Designing a small binder for a chagasin-like protein

A tryptophan sits on a loop of this target, just after a proline, offering a broad aromatic face beside a set of beta strands. The target is a proteinase inhibitor I42 chagasin domain-containing protein from unclassified Gammaproteobacteria, and its partner here is a 79-residue minibinder. Every structure and binding outcome below comes from prediction, with nothing measured.

Target sequence: MMLKKLIQFSTLFFIFSSILFASQTKSAITTKNDLYTERSLNIVVTKAHPEFTLQLKSNPTTGYSWFLREYSRNLIKPLKHSYQKSVGNLIGAPGYELWTFQVNPAGFVVPQHTTIRMIYARPWQGIDNSTQLVFRVTML

Starting binder: MDEKEIKKLAYEEAKKYVKEEDEELVKYLGEKKYFEDPDDGYKAYIFFLPNLPKYTRLYYVIYDAKTKEFFTMLKLENK

A model of the two together, with the target as the first chain:
Amino acid sequence: MMLKKLIQFSTLFFIFSSILFASQTKSAITTKNDLYTERSLNIVVTKAHPEFTLQLKSNPTTGYSWFLREYSRNLIKPLKHSYQKSVGNLIGAPGYELWTFQVNPAGFVVPQHTTIRMIYARPWQGIDNSTQLVFRVTML
Amino acid sequence: MDEKEIKKLAYEEAKKYVKEEDEELVKYLGEKKYFEDPDDGYKAYIFFLPNLPKYTRLYYVIYDAKTKEFFTMLKLENK
């Protein structure tokens, strides 16, 4: 009877240890970035993690690039922009633009949402030949 | 419409995107156009705000000569 109870406790402890290890591994993988793309238009931020980055396909050799069209400047501050070239030797292959934003303290006063409109354009050609993305930013 | 007047209106449009205290820091960089007819096409007026810690803001204020309307786009340029 004593040995059965000891085995049951060991099995339960083993399962808890496995769950903790898996959870820790997933957390380490997902803490790398708050990265969003054309395929992930719903952004969630918290006061503890108020920054997010857009990774948007871009080929500047075409004269097109991403622009910030609309945002709530009392809630969101653009911080950083960079180009990432494509990997490899393929000339003219598209790369990425990285746009980093920070939600201001005012964004966390109450749970709320706002939008960011990005446009892929040549400004002197207007918006007729542009691609637009609207990101919904939920602030918790 | 007079180009000087249009440029003044473009500056007013750009100022909507900055804090009131920073409006005097907005500098006109130049313009770019893609039309031969002053009543047709697009003209981009480019402004910047040089005093940002990590980046320069470029405000592209686009005038549509047909509709006589403005729209604004922001670009960041890393320091």
């Amino acid at each position: 009877m004593m040995l059965k109870k000891l085995i049951q406790f060991s099995t339960l402890f083993f399962i808890f240890s496995s769950i903790l290890f898996a959870s820790q591994t997933k957390s380490a993988i997902t803490t790398k970035n708050d990265l969003y793309t054309e395929r992930s238009l719903n952004i969630v931020v918290t006061k503890a993690h108020p920054e997010f980055t857009l990774q948007l396909k871009s080929n500047p050799t075409t004269g097109y690039s991403w622009f910030l069209r609309e945002y709530s400047r009392n809630l969101i501050k653009p911080l950083k922009h960079s180009y990432q070239k494509s990997v490899g030797n393929l000339i003219g292959a598209p790369g990425y633009e990285l746009w980093t934003f920070q939600v201001n303290p005012a964004g966390f006063v109450v749970p709320q949402h706002t939008t960011i409109r990005m446009i892929y354009a040549r400004p002197w050609q207007g918006i007729d030949n542009s691609t637009q993305l609207v990101f919904r930013v939920t602030m918790l | 419409m007079d180009e000087k007047e249009i440029k003044k209106l473009a500056y007013e449009e750009a100022k909507k995107y900055v804090k009131e205290e920073d409006e005097e820091l907005v500098k006109y960089l130049g313009e770019k156009k893609y039309f031969e007819d002053p009543d047709d096409g697009y003209k981009a007026y480019i402004f910047f705000l040089p005093n940002l810690p990590k980046y320069t803001r470029l405000y592209y204020v686009i005038y549509d000569a047909k509709t006589k309307e403005f729209f604004t786009m922001l670009k960041l340029e890393n320091k």

In the starting model, the binder's fourth strand runs along target Leu68 and Arg69, while side chains from its other strands meet the loop carrying target Pro123 and Trp124. Each step mutates the parent, meaning the best binder so far, and is judged against it.

Q: What does Val18→Ile/Tyr42→Leu do, in a loop and the second strand?

A: Computed binding goes down, and the pose becomes uncertain. Binder Val18 has no steady contact, whereas Tyr42 lies against target Trp124, Gln125 and Gly126. Losing that ring is a plausible cause, though the two mutations cannot be separated.

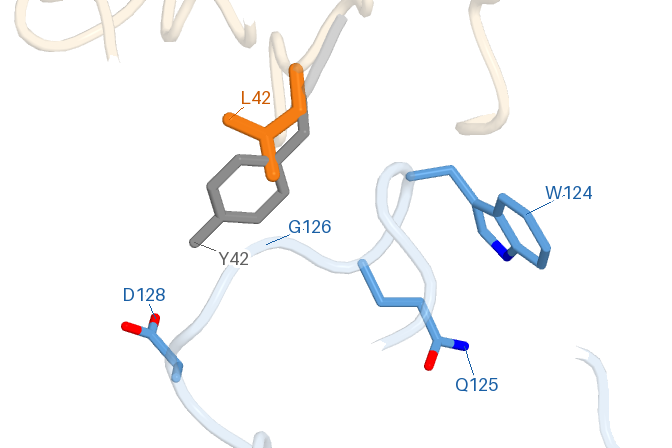
Tyr42→Leu beside target Trp124, Gln125 and Gly126, with the old side chain gray, the new one orange and target residues blue. Throughout, dashed lines are the polar contacts of just the one model drawn; some don't hold up in repeat predictions, and the text doesn't count them.

Q: How does Ile62→Val/Leu74→Asp fare, in the third and fourth strands?

A: It is a poorer predicted binder, with no reliable placement. In the parent, Ile62 touches target Pro123, and Leu74 pairs its backbone with target Leu68 and leans on it. Both replacements offer less nonpolar surface, and either could be responsible.

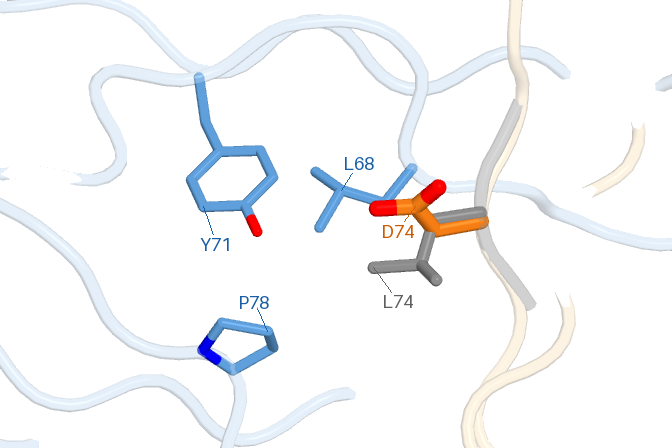
Leu74→Asp near target Leu68, Tyr71 and Pro78.

Q: And Leu74→Glu alone?

A: The modelled interaction gets stronger. Glutamate keeps the backbone pairing with target Leu68 but trades side-chain packing there for target Tyr71, which it rests on and hydrogen bonds to, and a salt bridge with target Arg73. Its negative charge may also ease the new proximity of binder Arg57 to that arginine. Glu74 is carried forward.

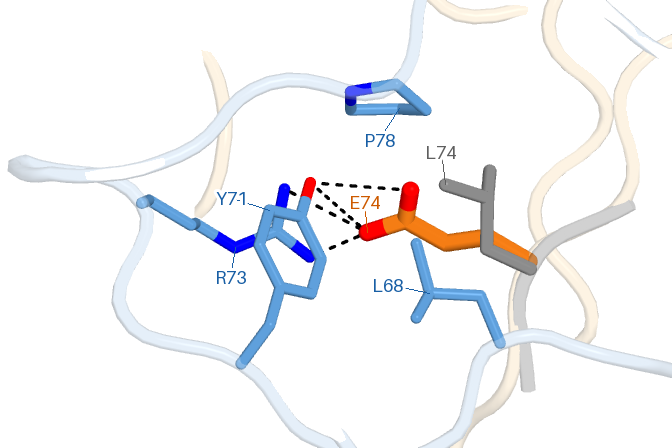
Leu74→Glu with target Leu68, Tyr71, Arg73 and Pro78.

Q: What happens with Tyr42→Met?

A: This is computed to be very unfavorable, and no dependable pose emerges. Flexible methionine replaces the ring that covers target Trp124 through Gly126. Taken with the leucine variant, this suggests that the loop wants a flat aromatic partner, beyond mere hydrophobicity.

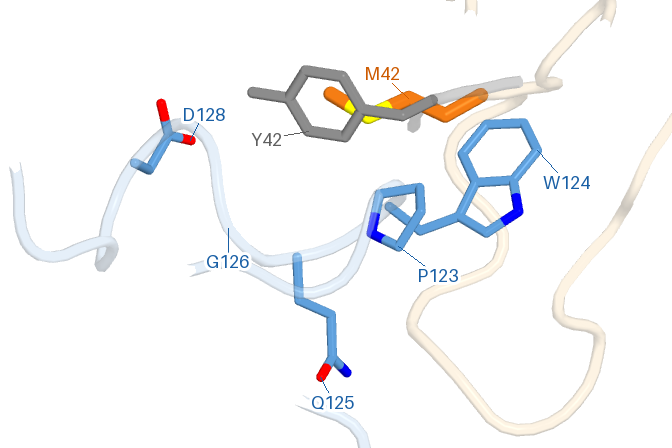
Tyr42→Met beside the target loop from Pro123 to Gly126.

Q: How about Tyr60→Arg in the third strand?

A: Computed binding falls sharply, leaving the binder's position in doubt. Tyr60 packs against target Phe67 and Pro123, and a positive charge is probably costly between those nonpolar rings.

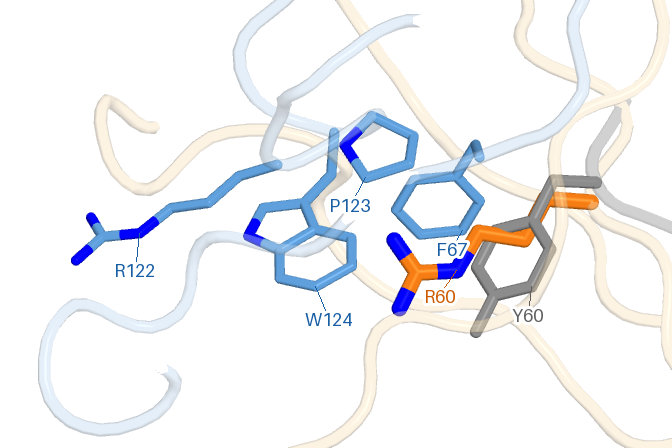
Tyr60→Arg, laid onto the parent's pose, near target Phe67, Pro123 and Trp124.

Q: What comes of Tyr17→Asp in the first helix?

A: The modelled interaction weakens. Tyrosine rests against target Arg73, and aspartate forms a salt bridge with it instead, while binder Lys75 loses its hydrogen bond to target His81. The charge pair apparently does not repay the lost contacts.

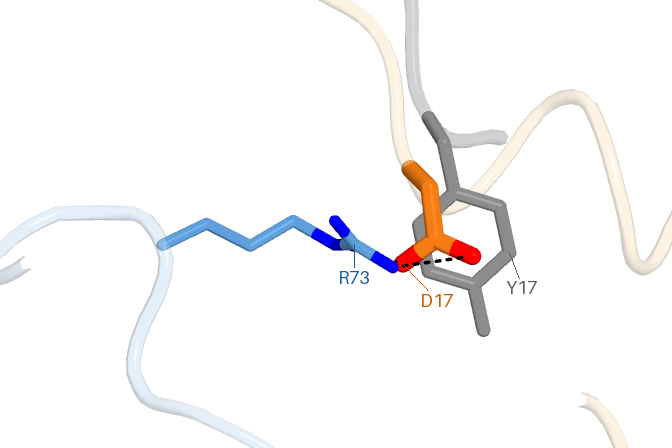
Tyr17→Asp beside target Arg73.

Q: What does Tyr60→Trp do?

A: It gives a better predicted binder. The larger ring keeps target Phe67 and Pro123 and also reaches Trp124, likely filling this nonpolar patch more fully. Binder Tyr17 also gains a backbone hydrogen bond to target Arg73. Trp60 joins the parent.

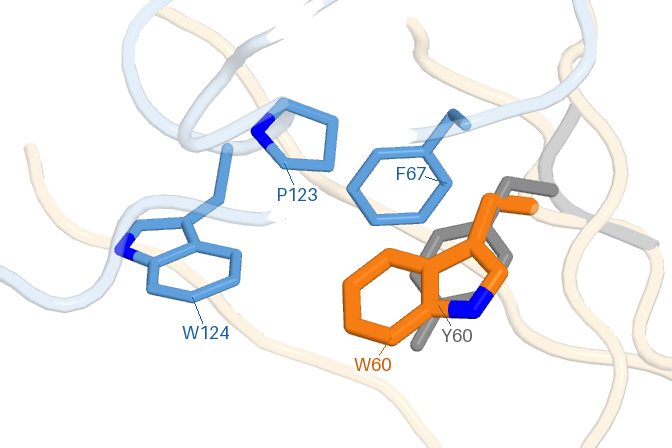
Tyr60→Trp with target Phe67, Pro123 and Trp124.

Q: And Lys32→Trp in the first strand?

A: The mutation is computed to be unfavorable. Lysine, with its long hydrocarbon stem, already lies against target Trp124, and tryptophan touches the same residue. The contacts do not explain the decline.

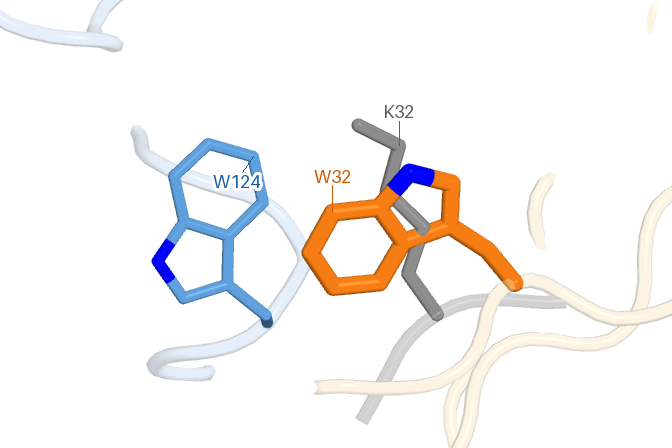
Lys32→Trp next to target Trp124.

Q: How does Ile62→Lys fare?

A: The modelled interaction gets much weaker, with no trustworthy pose. A charged side chain replaces the one sitting on target Pro123. As with arginine at binder position 60, the likely problem is charge against a nonpolar surface.

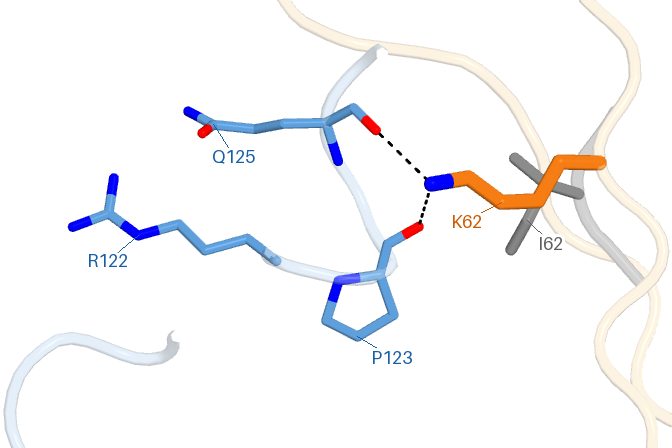
Ile62→Lys near target Arg122, Pro123 and Gln125.

Q: What about Thr72→Val in the fourth strand?

A: Computed binding goes up. In the parent, threonine only grazes target Arg69, while the valine variant makes a backbone hydrogen bond to it. Valine's side chain cannot form that bond, so it may act by steadying the strand. Val72 is kept.

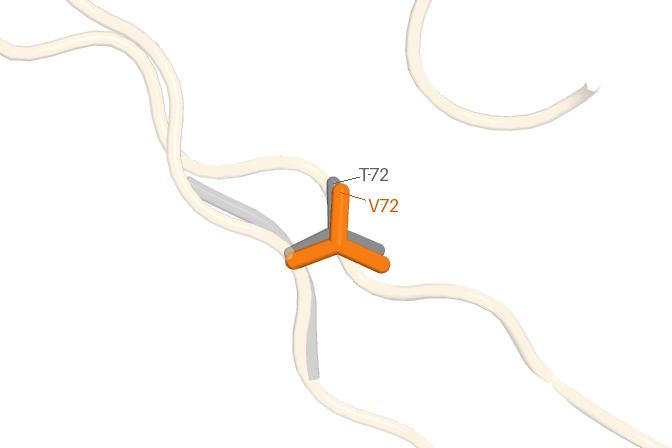
Thr72→Val, with no target residue close enough to be drawn.

Q: What follows from Ala44→Val in the second strand?

A: Predicted binding is essentially unchanged. Alanine has no steady contact, while valine reaches target Pro123 and Trp124, and binder Lys75 settles against target His81. The added contacts bring no clear benefit, so Ala44 stays.

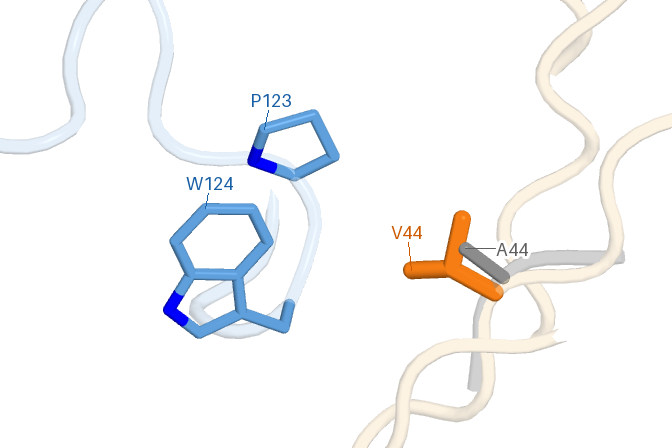
Ala44→Val beside target Pro123 and Trp124.

Q: How does the fourth strand take Met73→Ile/Glu74→Arg?

A: The result is a far poorer predicted binder whose placement is unresolved. Binder Met73 nestles among target Phe67, Arg69, Ile119 and Pro123, where branched isoleucine may fit differently. Arginine reverses the charge that pairs with target Arg73. Repulsion is plausible, but neither mutation is isolated.

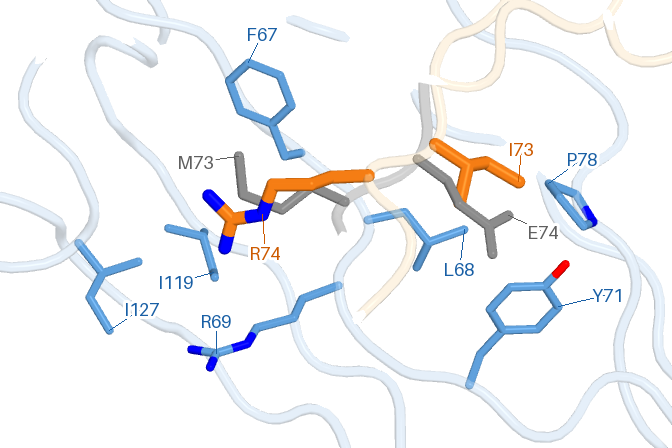
Met73→Ile/Glu74→Arg near target Phe67, Leu68, Arg69, Tyr71 and Ile119.

Q: What does Tyr34→Leu/Arg57→Ile do, in a loop and the third strand?

A: Computed binding drops. Leucine still touches target Trp124 and Gln125, but isoleucine gives up arginine's hydrogen bond to target Tyr71 and its packing on Pro78. Binder Tyr55, Lys75 and Leu76 also shift their contacts. Losing Arg57 may be the cost, though the pair leaves this open.

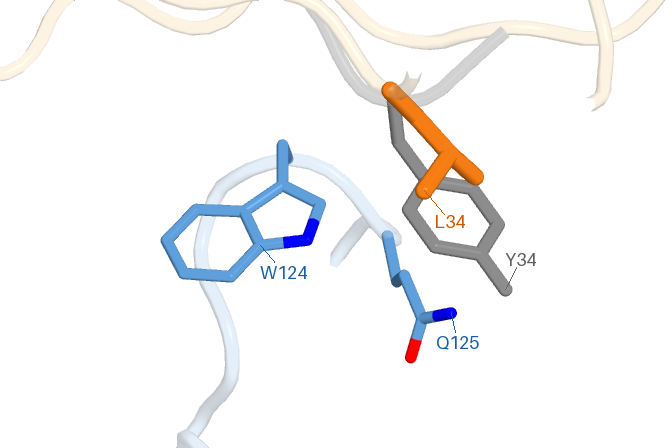
Tyr34→Leu with target Trp124 and Gln125.

Q: And Pro38→Ile/Met73→Leu, in a loop and the fourth strand?

A: Together they are computed to be favorable. Binder position 38 has no steady contact before or after, and leucine meets the same target residues as methionine: Phe67, Arg69, Ile119 and Pro123. The contacts reveal neither the reason nor which mutation matters. Both are carried forward.

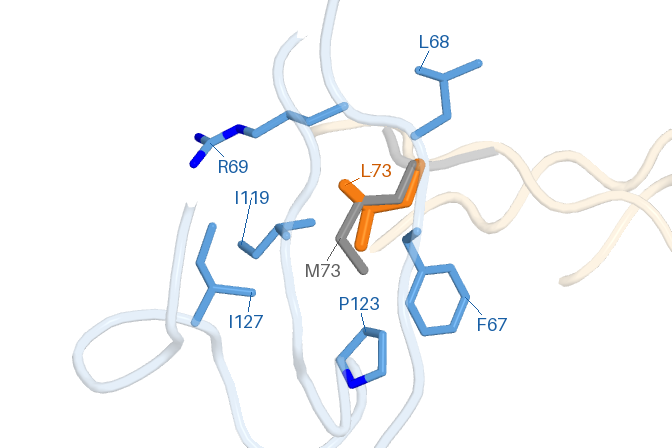
Met73→Leu among target Phe67, Arg69, Ile119 and Pro123.

Q: What about Leu76→Ile in the fourth strand?

A: The modelled interaction stays about level. Both isomers lie along target Pro78 through His81 and make a backbone hydrogen bond to His81, so either shape seems to fit. Binder Asn78 gains a hydrogen bond to the backbone of that histidine, but the parent keeps Leu76.

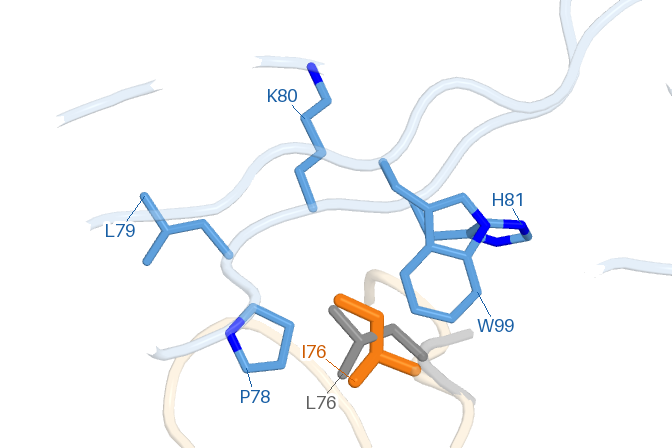
Leu76→Ile along target Pro78, Leu79, Lys80 and His81.

Q: How does Tyr17→Glu/Leu73→Lys fare?

A: Computed binding goes down steeply, and the pose is unreliable. The binder loses the ring resting on target Arg73 and puts a positive charge into the largely nonpolar pocket beside target Arg69. Either change could hurt.

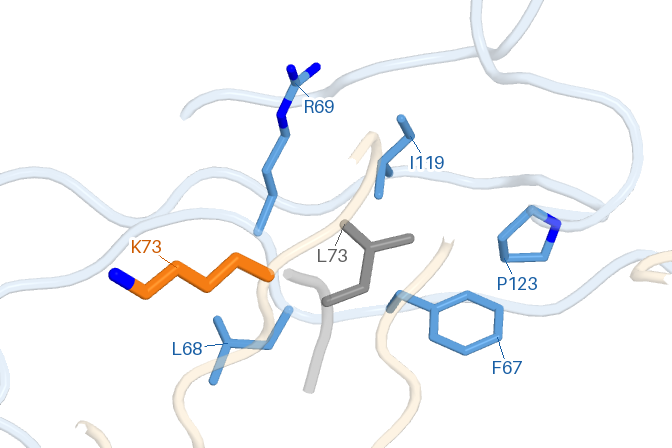
Leu73→Lys, laid onto the parent's pose, among target Phe67, Arg69, Ile119 and Pro123.

Q: What happens with Glu74→Asn?

A: This is a much poorer predicted binder, without a settled pose. Asparagine is shorter and neutral, so it cannot keep the salt bridge to target Arg73 and may fall short of target Tyr71. Since the earlier aspartate variant also fares poorly, albeit with a second mutation, reach may matter alongside charge.

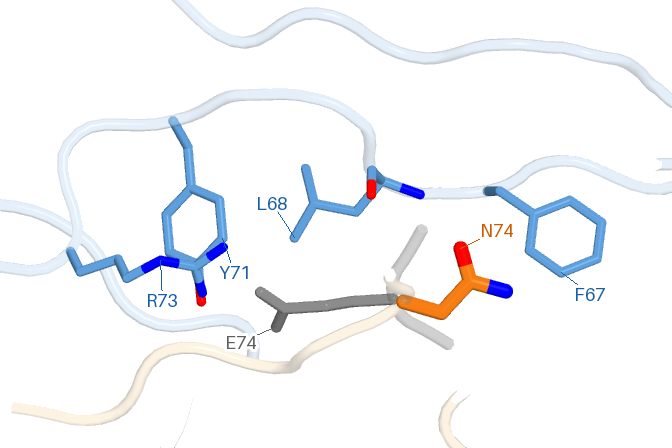
Glu74→Asn, laid onto the parent's pose, near target Leu68, Tyr71 and Arg73.

Q: And Ala44→Trp/Lys75→Ile?

A: The pair is computed to be strongly unfavorable, with no convincing placement. Binder Lys75 hydrogen bonds to target Ser65 and the Trp66 backbone, packs against Phe67 and Trp99, and forms a salt bridge with Glu97. Isoleucine cannot supply those polar contacts. Tryptophan may also crowd target Trp124, which alanine just brushes, so the cause is uncertain.

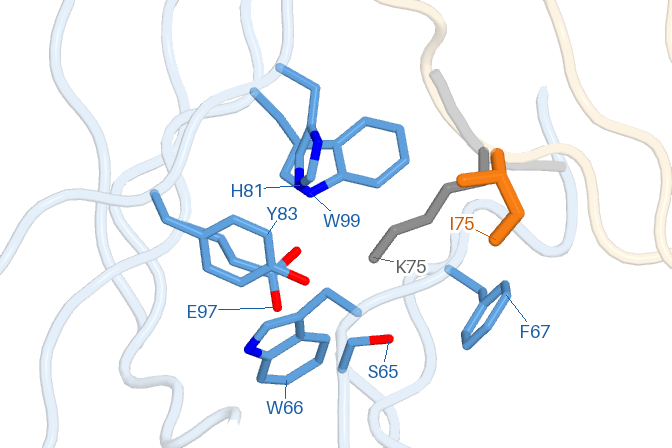
Lys75→Ile, laid onto the parent's pose, near target Ser65, Trp66, Phe67, Glu97 and Trp99.

The best design overall carries Pro38→Ile/Tyr60→Trp/Thr72→Val/Met73→Leu/Glu74, the last from Leu74→Glu. It is a far better predicted binder than the start, and its interface is modelled with confidence.

Final binder: MDEKEIKKLAYEEAKKYVKEEDEELVKYLGEKKYFEDIDDGYKAYIFFLPNLPKYTRLYWVIYDAKTKEFFVLEKLENK

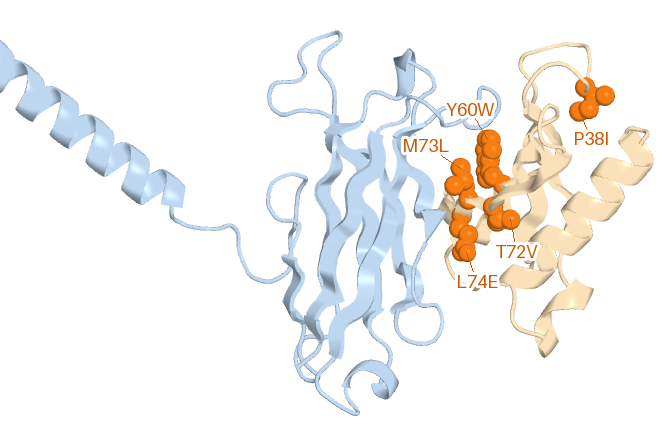
The whole final complex, with the target pale blue, the binder pale orange and side chains that differ from the start as orange spheres.

So what does this target want? Around its Phe67, Pro123 and Trp124, the predictions favor aromatic and nonpolar cover: tyrosine at binder position 42, tryptophan at 60 and isoleucine at 62. Beside target Tyr71 and Arg73, they favor keeping binder Tyr17 and, more tentatively, Arg57.

Along the binder's fourth strand, they favor backbone pairing with target Leu68, valine at 72, a nonpolar residue such as leucine at 73, and glutamate at 74 to reach target Tyr71 and Arg73. Lys75 looks well matched to target Ser65 and Glu97, though it is never changed alone, and either leucine or isoleucine serves at 76.

The predictions argue against positive charge at binder positions 60 and 62, and probably 73, against removing the ring at 17 or 42, and against a short neutral amide at 74. They also give no reason to add bulk at 32 or 44 simply because target Trp124 is nearby.